# A nanobody against the AP complex sigma subunit

The surface covered on the target, the sigma subunit of a eukaryotic AP complex, is the edge of a β-sheet and the helices on either side. It is largely hydrophobic, with charged side chains around its rim. The nanobody's CDR3 pairs with the sheet, while CDR2 and the framework lie against one helix.

Target sequence: MIRFILVQNRQGKTRLSKWYVPYDDDEKVHLRGEVHRLVAPRDQSNFVEVGLFFCVCVDANDNELAYLEAIHFFVEVLDTFFDNVCELDLVFNFYKVYAIVDEIFLAGEIEATSKDVILARLEELEKLE

Starting nanobody: EVQLQASGGGLVQAGGSLRLSCAASGSGVNIDAMAWYRQSPGKERELVAKSSAGGIYYADSVKGRFTISNDAAKNTVDLQMNSLKPEDTAVYYCNAWRIKDVNYFFLAIDVWGQGTQVTVSS

All structures and binding outcomes here are computed rather than measured. Numbering is sequential along each chain and follows no antibody scheme. Every trial edits the nanobody and is compared with the best design so far.

## The CDR3 strand and CDR2

Trial 1, D to M at position 110 in CDR3, ranks about the same and is not kept. Methionine gives up the salt bridge to target R3 but preserves packing on R3 and C57 and backbone bonds to V58 and A60. It also removes a like charge near target D59, which may offset the loss.

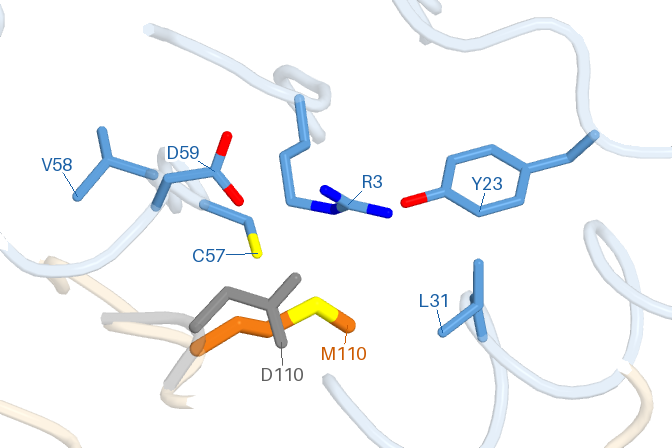
D to M at position 110 near target R3, C57 and D59, with the old side chain gray, the new one orange and target residues blue. The close-ups each come from a single predicted structure, whose polar contacts are dashed; a bond that most other predictions lack is treated as absent in the text.

Trial 2 combines G to D at position 54, F to Y at 105 and L to F at 107, and is computed to be neutral. Binder Y105 adds a hydrogen bond to target H72, and binder F107 reaches target Y67. Position 54, however, trades its backbone bond to target R37 for packing. Gains and losses may cancel, and the starting design stays.

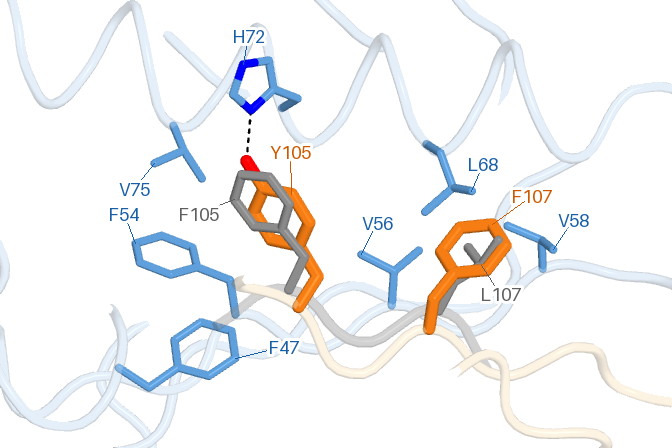
L to F at position 107 and F to Y at 105, with target F54, V56, L68 and H72.

With S to E at position 52, K to R at 100 and L to F at 107, trial 3 ranks far worse. No reliable binding arrangement emerges. Binder S52 originally hydrogen-bonds to target E34, so a glutamate there could be repelled, although no edit is isolated.

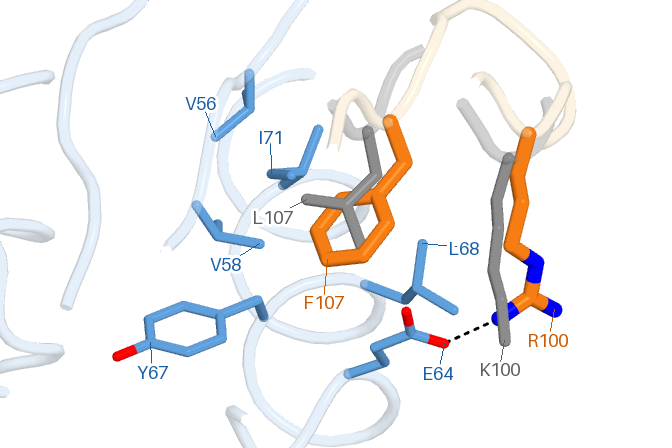
L to F at position 107 and K to R at 100, with target V56, E64 and L68.

In trial 4, A to W at position 108 is predicted to impair binding. Tryptophan retains alanine's backbone bonds to target V56 and V58 and extends its packing from C57 to V35, V39 and C55. Despite the added contacts, the rigid indole may be too large for the space between sheet and helix.

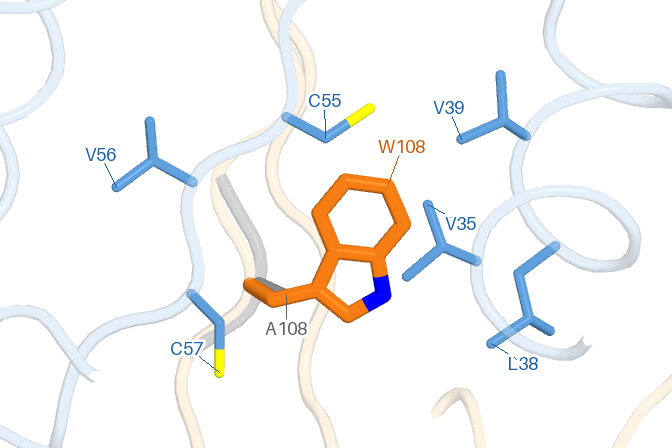
A to W at position 108, with target V35, V39, C55 and C57.

Trial 5 introduces G to Y at position 54, L to I at 107 and I to K at 109, and is computed to be strongly unfavorable. The original residues contact target R37, the sheet edge and the A60 and E64 patch, respectively. The edited complex is too uncertain to show which change matters.

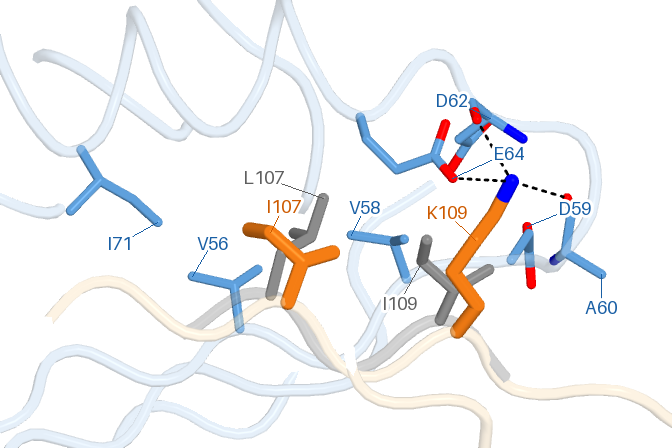
L to I at position 107 and I to K at 109, with target V56, V58, A60 and E64.

Y to F at position 57 in CDR2, trial 6, leaves the ranking essentially unchanged. Either ring rests on target H30, suggesting that the hydroxyl contributes little. The tyrosine stays.

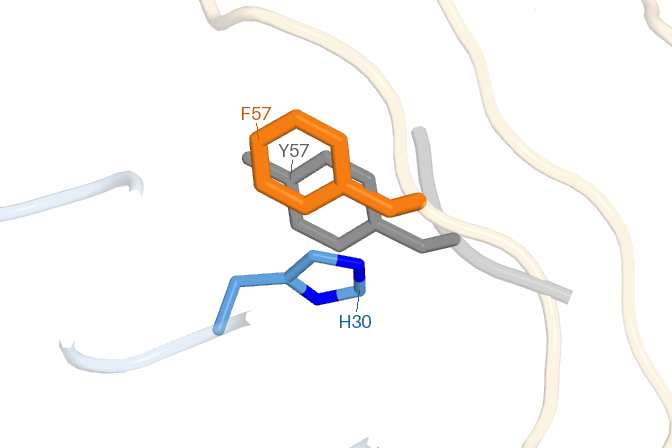
Y to F at position 57, beside target H30.

## The CDR3 turn and the adjoining groove

Trial 7, N to P at position 103, ranks better and becomes the best design so far. Asparagine has no stable target contact, proline only grazes target N46, and binder Y104 loses a backbone bond to target F54. The contacts do not explain the gain, but proline may stiffen the turn in a useful shape.

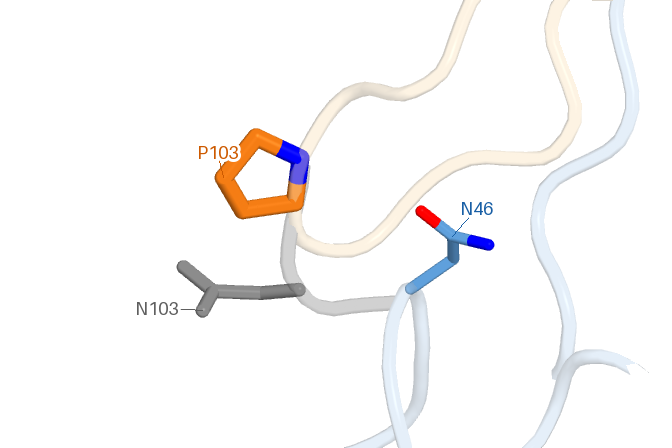
N to P at position 103, beside target N46.

For trial 8, A to I at position 108 is computed to be neutral and is not retained. Isoleucine keeps the strand pairing and adds packing on target F4 and V35. The site appears to accommodate this branched side chain more readily than tryptophan.

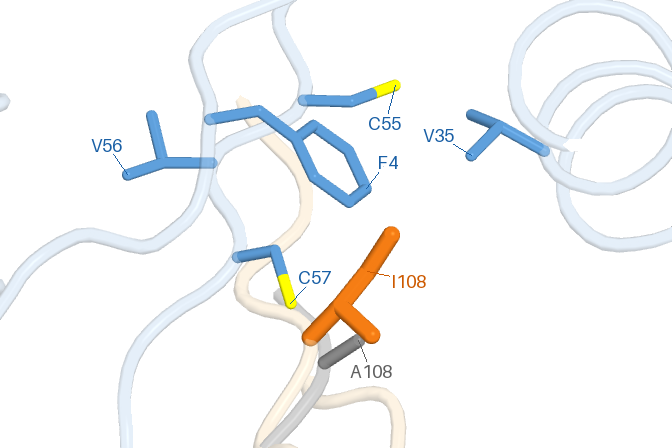
A to I at position 108, with target F4, V35 and C57.

Trial 9 joins D to S at position 101, F to Y at 106 and A to I at 108, and ranks about level. Position 101, lacking a steady partner in the current model, now brushes target D43 and N46. Binder Y106 shifts from target V35 and L38 toward R42, F47 and F53, and hydrogen-bonds to the D43 backbone. Binder I108 packs as in trial 8, while binder K50 loses a salt bridge to target E34. None of the edits is kept.

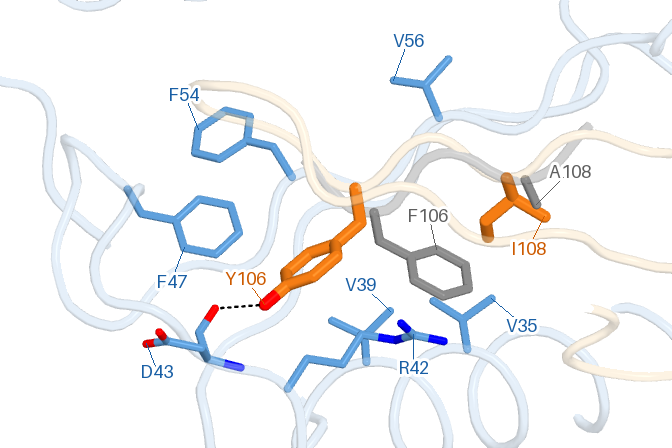
F to Y at position 106 and A to I at 108, with target V35, V39, D43 and F47.

I to W at position 99, trial 10, is predicted to impair binding severely. Isoleucine lies against target L38 and R42, whereas tryptophan touches only L38. Binder K50 and G54 also lose their links to target E34 and R37, suggesting that the bulky ring pushes CDR2 off the helix.

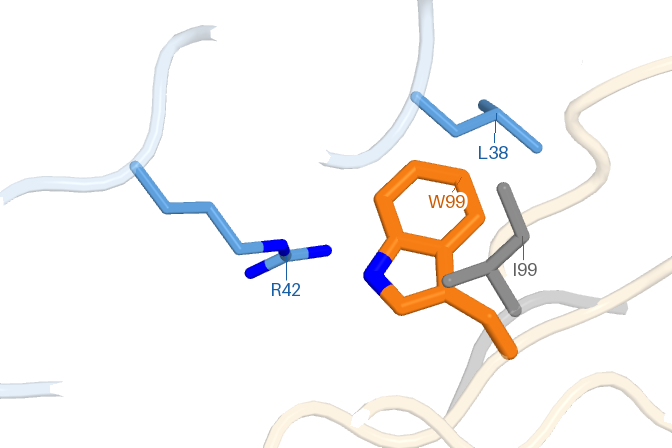
I to W at position 99, with target L38 and R42.

In trial 11, F to G at position 105 is computed to be favorable, and it is carried forward alongside binder P103. The ring's packing on target F54, I71 and H72 disappears, leaving only a faint touch on F54. Binder Y104, however, regains its backbone bond and packing with target F54, and binder L107 reaches target Y67. Glycine plausibly lets its neighbors settle against the target.

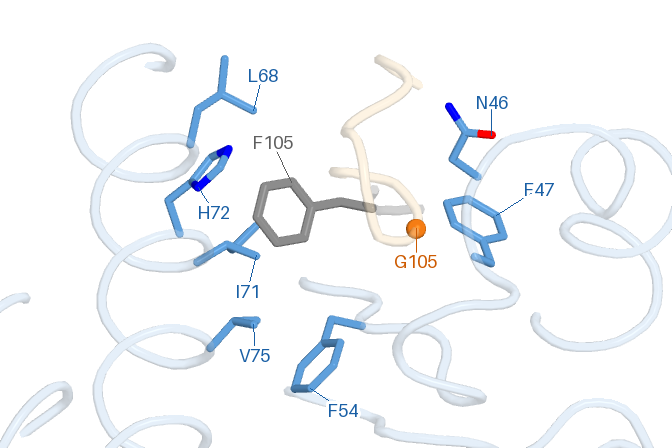
F to G at position 105, with target F54, I71 and H72.

Trial 12, comprising G to V at position 55, D to I at 101 and Y to F at 104, ranks far worse. Binder V55 presses on target R37, which loses its backbone bond from binder G54. At 101, a salt bridge to target R42, present in the best design so far, gives way to packing. The ring at 104 keeps target H72 but exchanges packing on F54 and V75 for F47. Any of these changes could contribute.

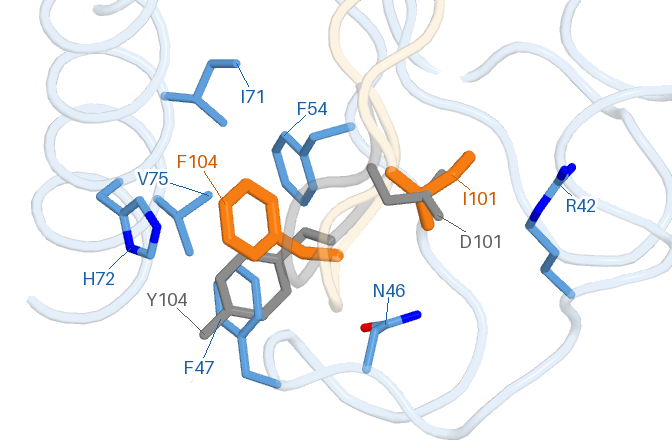
Y to F at position 104 and D to I at 101, with target R42, F47, F54 and H72.

## The CDR3 strand and the flanking helices

Trial 13 makes D to S at position 101, A to I at 108 and I to L at 109. It is predicted to improve binding, and all three edits are retained. Binder S101 gives up the salt bridge to target R42, binder I108 adds packing on target F4 and V35, and binder L109 keeps the contacts with target A60 and E64. A closer hydrophobic fit is plausible, but the gain belongs to the combination, since isoleucine at 108 alone was neutral earlier.

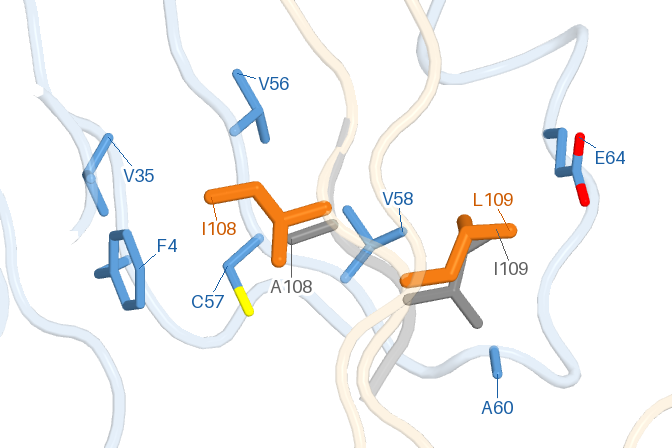
A to I at position 108 and I to L at 109, with target F4, V35, A60 and E64.

D to Y at position 110, trial 14, is computed to be strongly unfavorable. The backbone bonds persist, but the salt bridge to target R3 goes and binder L109 leaves target A60. Methionine lost the same bridge without penalty in an earlier design, so the ring's bulk may matter more than the missing charge.

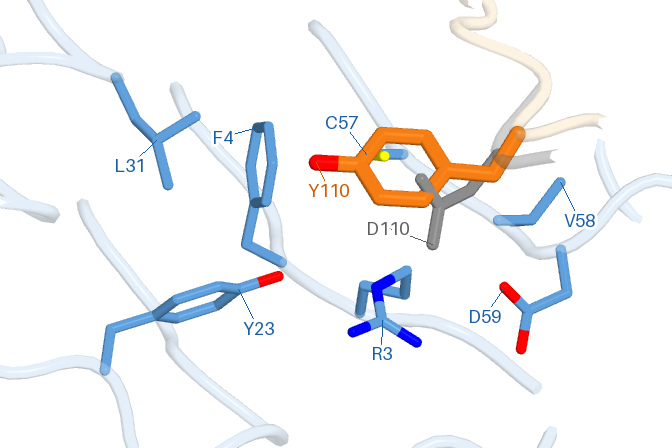
D to Y at position 110, with target R3, C57 and D59.

Trial 15, Y to L at position 57, ranks worse. Leucine still meets target H30, but binder K50 loses its salt bridge to target E34. Given that phenylalanine was tolerated, a flat ring probably seats CDR2 better here.

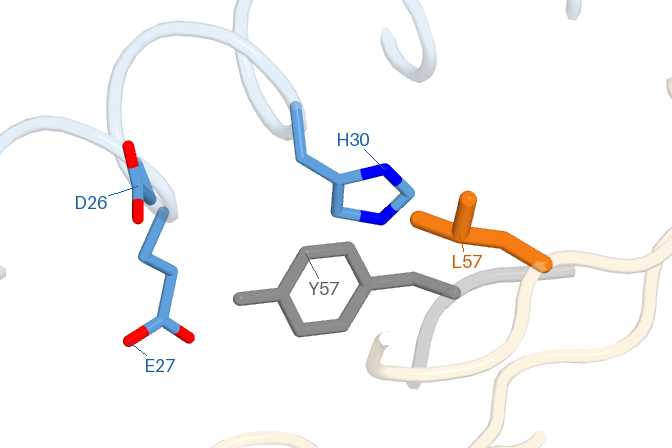
Y to L at position 57, with target D26, E27 and H30.

Together, Y to V at position 104, G to L at 105 and L to N at 109 in trial 16 are predicted to impair binding greatly. Position 104 still packs on target H72 and V75 but loses its backbone bonds to N46 and F54. Binder L105 packs on target F54, L68 and I71, refilling the space glycine left, while binder N109 loses target E64. A distorted turn is one possible cause.

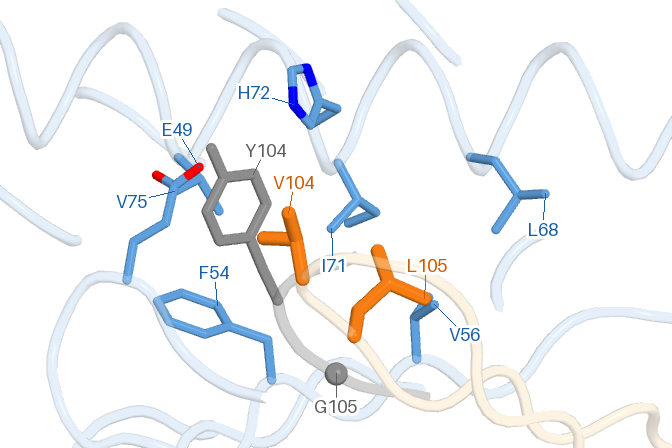
Y to V at position 104 and G to L at 105, with target F54, I71, H72 and V75.

Trial 17 applies D to Q at position 32 in CDR1, Y to T at 57 and V to T at 102, and ranks far worse. The salt bridge from position 32 to target R42 becomes a hydrogen bond, position 57 leaves target H30, and position 102 largely withdraws from target L68. Each change plausibly costs something, but their shares are unresolved.

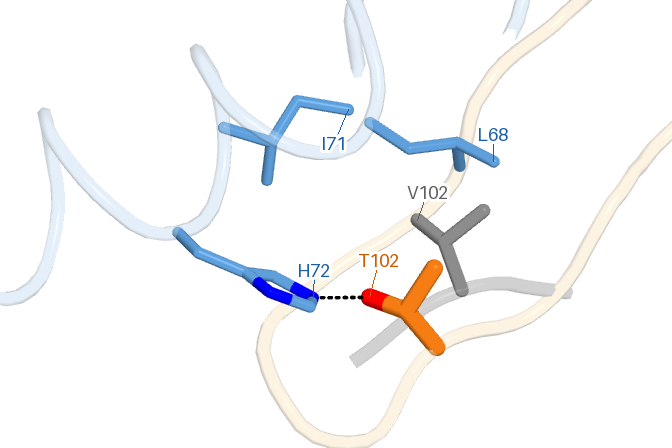
V to T at position 102, with target L68, I71 and H72.

## The interface as a whole

The best design overall comes from trial 13 and carries S101, P103, G105, I108 and L109. It ranks far better than the start, with a confidently predicted interface.

Final nanobody: EVQLQASGGGLVQAGGSLRLSCAASGSGVNIDAMAWYRQSPGKERELVAKSSAGGIYYADSVKGRFTISNDAAKNTVDLQMNSLKPEDTAVYYCNAWRIKSVPYGFLILDVWGQGTQVTVSS

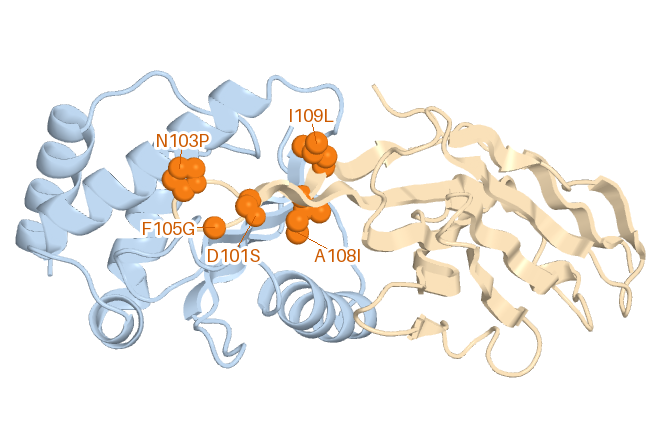
The final complex, with the target pale blue, the binder pale orange and side chains that differ from the start as orange spheres.

The predictions favor a CDR3 whose backbone at 104, 106, 108 and 110 pairs with the target stretch from F54 to A60. Aromatic binder residues W97 and F106 and aliphatic I99, I108 and L109 supply hydrophobic packing, while binder Y104 covers target H72 and V75. Proline at 103 and glycine at 105 are each favored, apparently for the shape they give the turn.

At the rim, the models favor a ring at binder position 57 against target H30. They also retain salt bridges from binder D32, K50, K100 and D110 to target R42, E34, E64 and R3, respectively, although the last can be traded away. The predictions argue against tryptophan at 99 or 108, tyrosine at 110 and leucine at 57. On this surface they appear to reward a well-seated loop more than additional side-chain contact.